Student: The target is a thioesterase domain-containing protein from Hydrogenophaga sp. Root209.

Target sequence: MLEELGVELVQWRAGYCEMALPLAPRHLNRRGRVQGGVAATLLDAACGYAGLLSAADGVAADAATITLSVSYLRKLDQGRLRVIGRVTGEGRSIYFSSGELFAPDGSLAATAIGSFKKSTTTRAGETPC

Starting minibinder: GPITPEQQREFMRLIFQRIQRAQRAYYAGRISREELAEHLAELDRANDELEELPPREQSGFFRRFAPEEYRRAREAAQ

Tutor: Every structure and binding outcome here is inferred by computation, not observed.

Student: The first round is I19V+Q20R+L43F. Binder Ile19 rests against target Trp12 and Tyr49, Gln20 hydrogen-bonds to the target's Glu3 backbone, and Leu43 grazes target Trp12. Does predicted affinity go up or down?

Tutor: Far down. The binder can no longer be placed reliably, and no single edit can be blamed. The starting design remains the current lead.

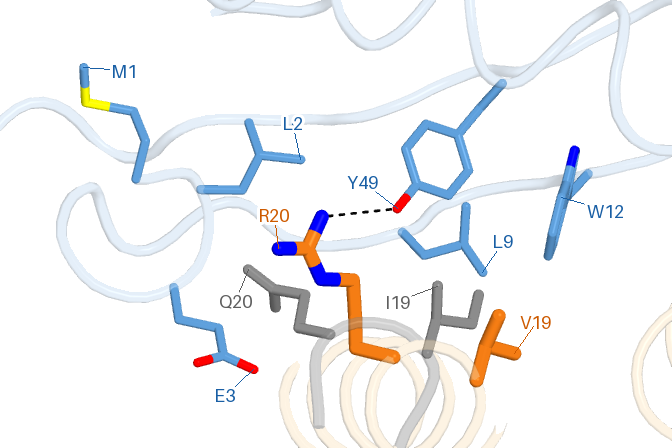
Q20R and I19V near target Glu3, Trp12 and Tyr49, with old side chains gray, new ones orange and target residues blue. Each close-up shows one of several predicted models, with close polar atoms joined by dashes; the text counts only contacts that most of the models share.

Student: Would I19V+D48E likely compromise the hold? Binder Ile19 meets target Trp12 and Tyr49, while Asp48 just brushes target Arg13.

Tutor: Yes, the predicted hold weakens, and the binding position becomes uncertain. Valine may be too short to reach both aromatic rings, though D48E could contribute.

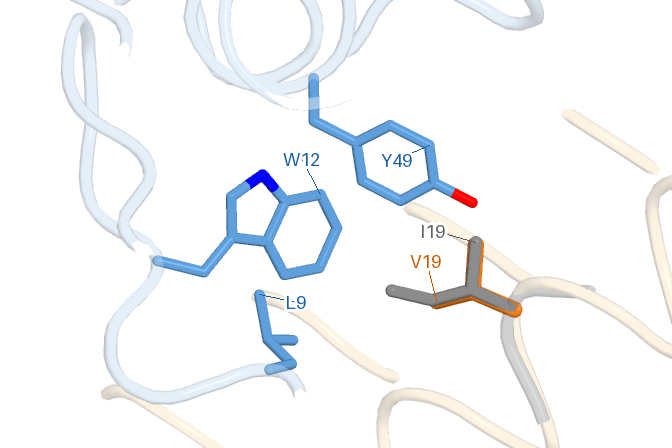
I19V beside target Leu9, Trp12 and Tyr49.

Student: Judge L43Y, which replaces the binder leucine skimming target Trp12. Does binding drop?

Tutor: Yes, predicted binding drops sharply, with no dependable placement. A large ring may not fit here, which would also suit the earlier loss involving L43F.

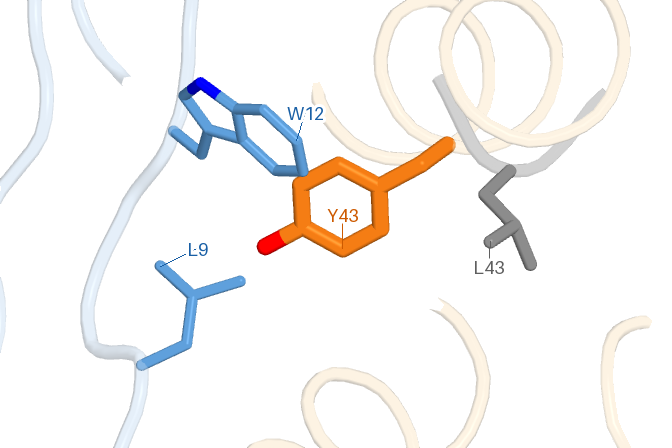
L43Y near target Leu9 and Trp12.

Student: Binder Arg24 makes only glancing contact with target Glu3. Is binding enhanced by R24F?

Tutor: No, it is predicted to be greatly diminished, and the complex is left undefined. So faint a contact explains little, but arginine may attract the glutamate from a distance, which phenylalanine cannot.

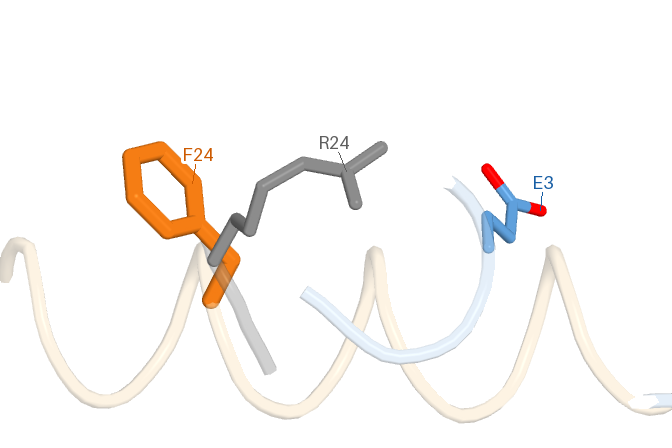
R24F near target Glu3.

Student: How does Q17Y+R33S+L40I change binding? Binder Gln17 hydrogen-bonds to target Glu3, Arg33 lies against target Ala61 and Ser119, and Leu40 against target Val59.

Tutor: It erodes predicted binding, and no trustworthy arrangement emerges. Contacts on both binding helices are altered together, so the cause stays open.

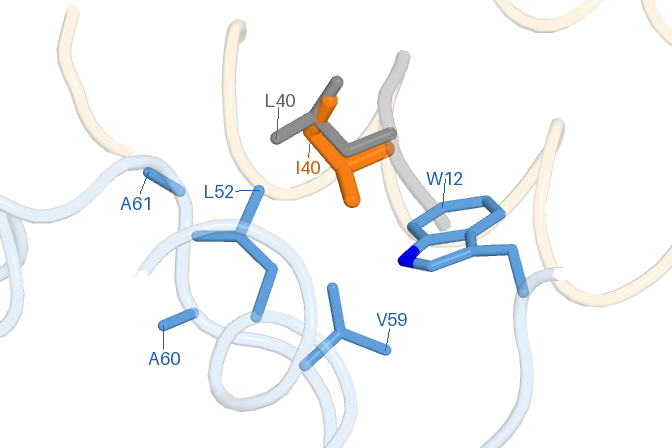
L40I among target Trp12, Leu52, Val59, Ala60 and Ala61.

Student: What affinity change is expected for F16L+Q17K+N47M? Binder Phe16 nestles among target Leu2, Val7, Glu8, Leu9, Met19 and Tyr49. Gln17 hydrogen-bonds to target Glu3, and Asn47 to the target's Trp12 backbone.

Tutor: A large decrease, with the binder's location unresolved. Leucine might underfill that mostly hydrophobic pocket, and methionine cannot replace asparagine's hydrogen bond, but these effects aren't separated.

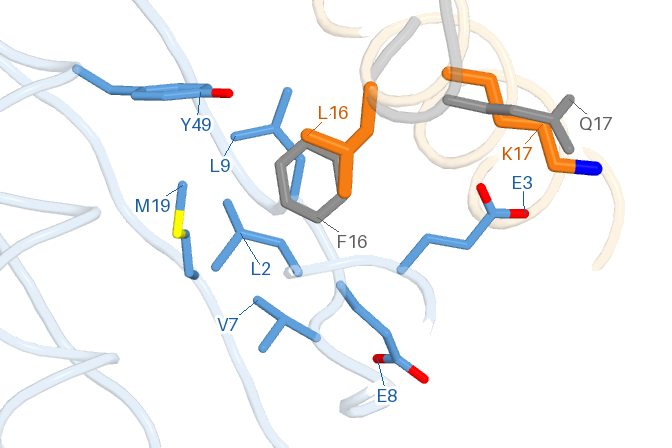
F16L and Q17K near target Leu2, Glu3, Val7, Leu9, Met19 and Tyr49.

Student: Binder Tyr27 hardly reaches target Asp62. Does Y27R push affinity up or down?

Tutor: Far up, in the prediction. Arg27 forms a salt bridge with target Asp62, probably because its long, positive side chain complements the carboxylate. Binder Ile15 also gains contact with target Trp12, and Arg33 hydrogen-bonds to the target's Ser119 backbone. This becomes the current lead.

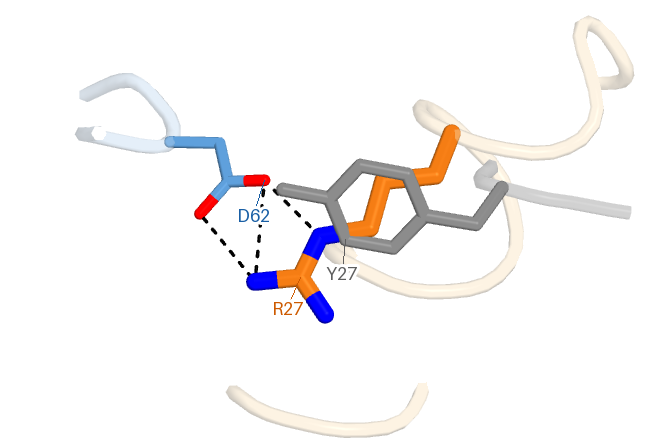
Y27R beside target Asp62.

Student: Would M12L+F16W+Q23G likely compromise the hold? Binder Met12 covers target Leu9 and Val10, Phe16 occupies the pocket by target Met19, and Gln23 hydrogen-bonds to target Tyr49 and Asp62.

Tutor: Yes, severely; the model no longer settles on a placement. Tryptophan could crowd the pocket, while glycine gives up those hydrogen bonds and tends to destabilize helices. Any of the edits might be responsible.

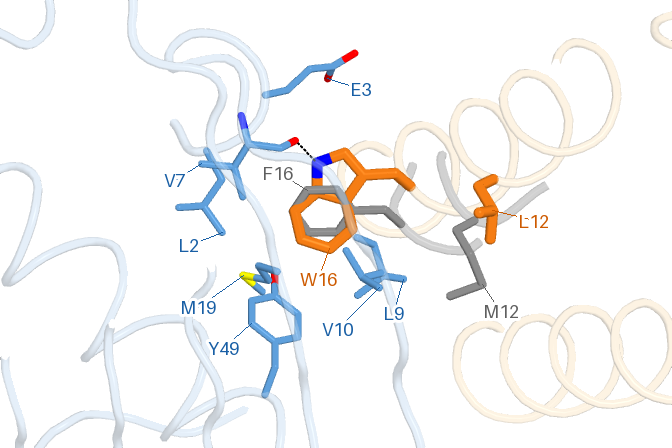
F16W and M12L near target Leu2, Val7, Leu9, Val10, Met19 and Tyr49.

Student: Judge Q23E+L36W+D44N. Binder Gln23 bonds to target Tyr49 and Asp62, Leu36 touches target Ala61 and Asp62, and Asp44 meets target Leu53. Does binding drop?

Tutor: Yes, predicted binding falls steeply. Glu23 only grazes target Tyr49, Trp36 shifts to target Ala60, and Asn44 touches target Trp12 and Leu53. Binder Tyr26 loses target Asp62, and Arg33 loses target Ser119 and Thr121. Repulsion between Glu23 and the target's Asp62 is plausible, as is crowding by tryptophan.

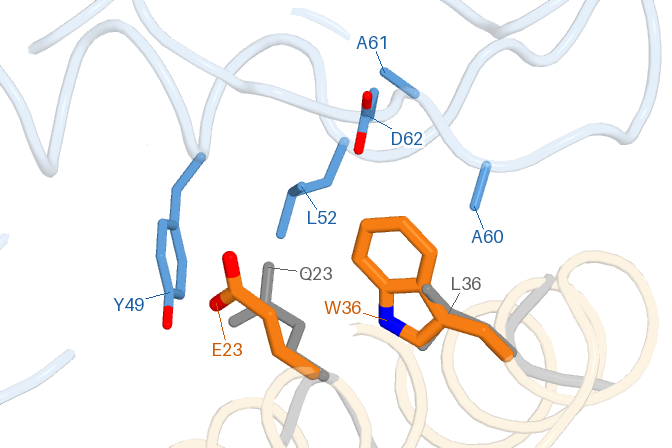
L36W and Q23E near target Tyr49, Ala60, Ala61 and Asp62.

Student: Binder Ile15 leans on target Trp12. Is binding enhanced by I15V?

Tutor: No, it is essentially unaltered in the prediction. Valine keeps that contact, so the extra carbon seems dispensable. The current lead keeps Ile15.

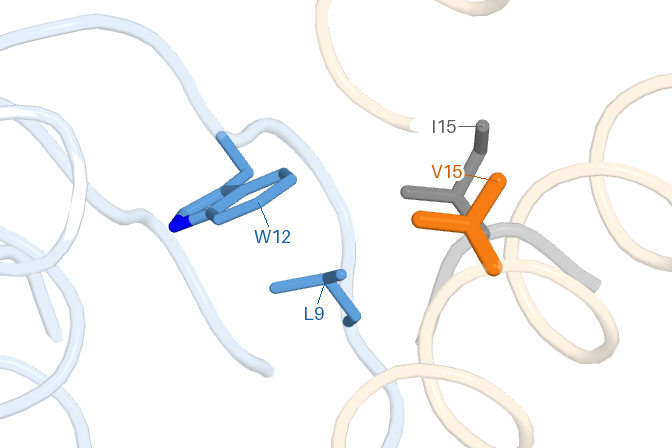
I15V beside target Leu9 and Trp12.

Student: How does I19M change binding, given that binder Ile19 sits against target Trp12 and Tyr49?

Tutor: It badly erodes predicted binding. Methionine touches the same rings, but binder Ile15 loses target Trp12, and Gln23 and Tyr26 lose target Asp62. Binder Ala37 and Ala41 instead meet target Ala61 and Val59. The longer, unbranched side chain may seat the binder differently.

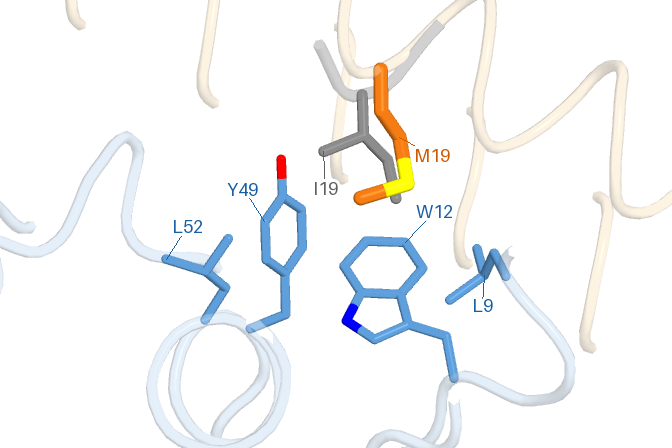
I19M among target Leu9, Trp12, Tyr49 and Leu52.

Student: What affinity change is expected for D44Q+E52Q? Binder Asp44 touches target Leu53, and Glu52 has no lasting target contact.

Tutor: An increase. Gln44 reaches target Trp12 and Arg13, while Gln52 stays clear. Binder Leu40 gains target Leu53 and Asn47 hydrogen-bonds to target Gln11, though Arg33 loses its bond to target Ser119. A neutral amide may suit these partly hydrophobic surroundings better than a carboxylate, but neither edit is isolated. Both enter the current lead.

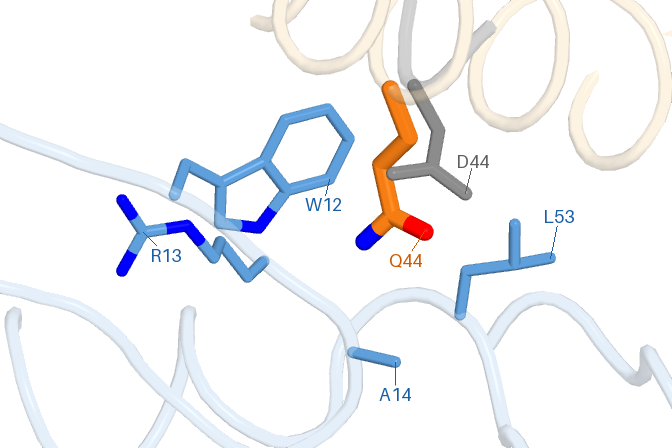
D44Q near target Trp12, Arg13, Ala14 and Leu53.

Student: Binder Gln20 hydrogen-bonds to target Glu3, and Gln23 bonds to target Tyr49 and touches target Leu52. Does Q20M+Q23R push affinity up or down?

Tutor: Neither direction, the prediction suggests. Met20 merely touches target Glu3. Arg23 keeps target Leu52, forms a salt bridge with target Asp62 and bonds to the target's Ala63 backbone, as Arg27 now does too. Binder Met12 and Leu40 lose hydrophobic contacts, so gains and losses may cancel. Neither edit is kept.

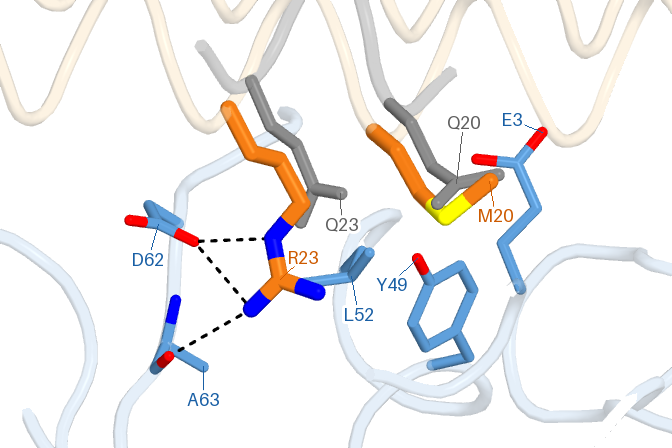
Q23R and Q20M near target Glu3, Tyr49, Leu52, Asp62 and Ala63.

Student: Would Q23A+A37V+L43F likely compromise the hold? Binder Gln23 contacts target Tyr49 and Leu52, Ala37 skims target Leu53, Gly58 and Ala60, and Leu43 brushes target Trp12.

Tutor: Yes, the predicted hold weakens greatly, leaving no credible arrangement. An aromatic ring at binder position 43 again accompanies a loss, though shortening Gln23 or enlarging Ala37 could also matter.

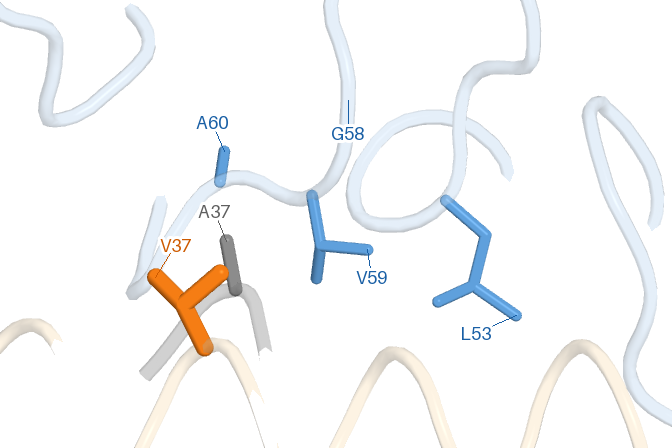
A37V near target Leu53, Gly58, Val59 and Ala60.

Student: Judge Q23R+N47Q+Y70R. Binder Gln23 contacts target Tyr49 and Leu52, Asn47 hydrogen-bonds to target Gln11, and Tyr70 has no steady partner on the target. Does binding drop?

Tutor: No, predicted binding climbs. Arg23 touches target Leu52, pairs with target Asp62 and hydrogen-bonds to the target's Cys129 backbone. Gln47 bonds to the target's Trp12 backbone, and Arg70 stays off the interface. Binder Tyr26 gains target Ser119, Leu36 gains target Asp62, and Leu40 trades target Leu53 for Ala60. The new polar contacts may help, but Q23R gave no net gain alongside Q20M, so the credit belongs to the set. All three join the current lead.

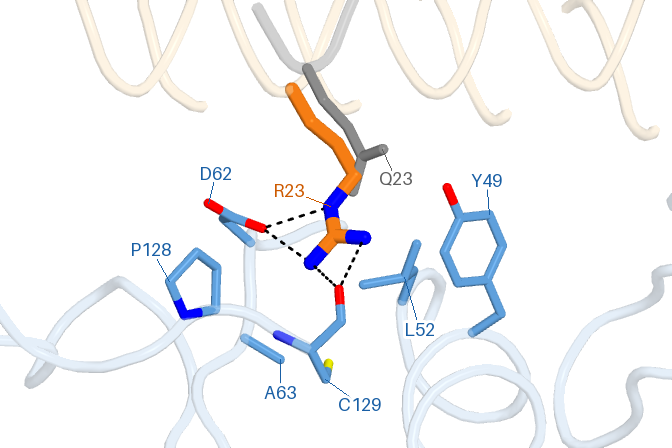
Q23R among target Tyr49, Leu52, Asp62, Pro128 and Cys129.

Student: Is binding enhanced by R23L+L36A? Binder Arg23 contacts target Leu52, Asp62 and Cys129, and Leu36 lies against target Asp62.

Tutor: No, predicted binding is about the same. Leu23 rests on target Tyr49 and Asp62, and Ala36 on target Ala61. Binder Arg33 and Ala37 also meet target Ala61, while Leu40 moves from target Ala60 to Val59. Closer packing may make up for the lost salt bridge. The current lead stays.

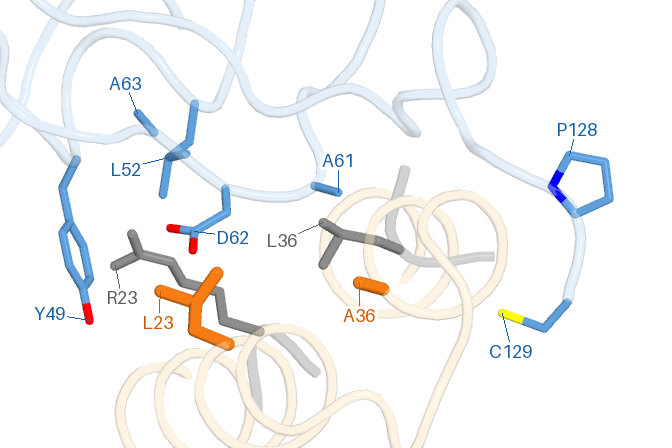
R23L and L36A near target Tyr49, Leu52, Ala61, Asp62 and Cys129.

Student: Which design comes out best overall?

Tutor: The one carrying Q23R+Y27R+D44Q+N47Q+E52Q+Y70R. It is predicted to bind far better than the starting design, with a confidently modelled interface.

Final sequence: GPITPEQQREFMRLIFQRIQRARRAYRAGRISREELAEHLAELQRAQDELEQLPPREQSGFFRRFAPEERRRAREAAQ

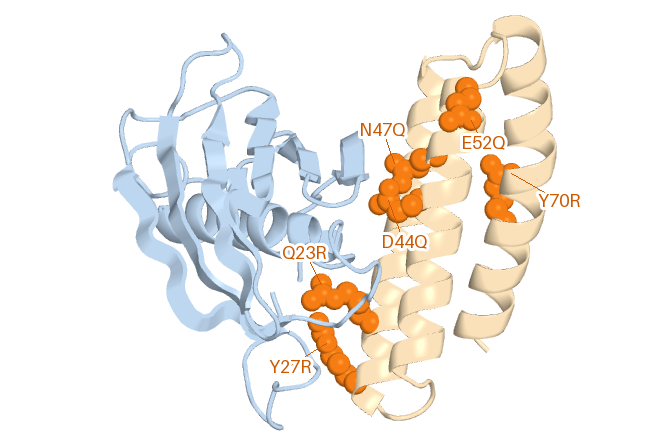
The final complex, with the target pale blue, the binder pale orange and side chains that differ from the start as orange spheres.

Student: What does this target want from a binder?

Tutor: The predictions favor a close-fitting hydrophobic face on the first helix: Met12 along target Leu9, Val10 and Gln11, Phe16 in the pocket by target Met19, and Ile19 against target Trp12 and Tyr49. Methionine at 19 fares poorly alone, while the evidence against other replacements at these positions comes only from combined edits.

They also favor positive charge facing target Asp62, most clearly binder Arg27. Arginine suits binder position 23 too, though leucine is tolerated there alongside Ala36. On the second helix, Leu40 covers target Trp12 and Ala60, and the best design uses neutral glutamines at 44 and 47, by target Leu53 and the Trp12 backbone.

They disfavor aromatic rings at binder position 43, phenylalanine in place of Arg24 and, less certainly, an acidic or very small side chain at 23.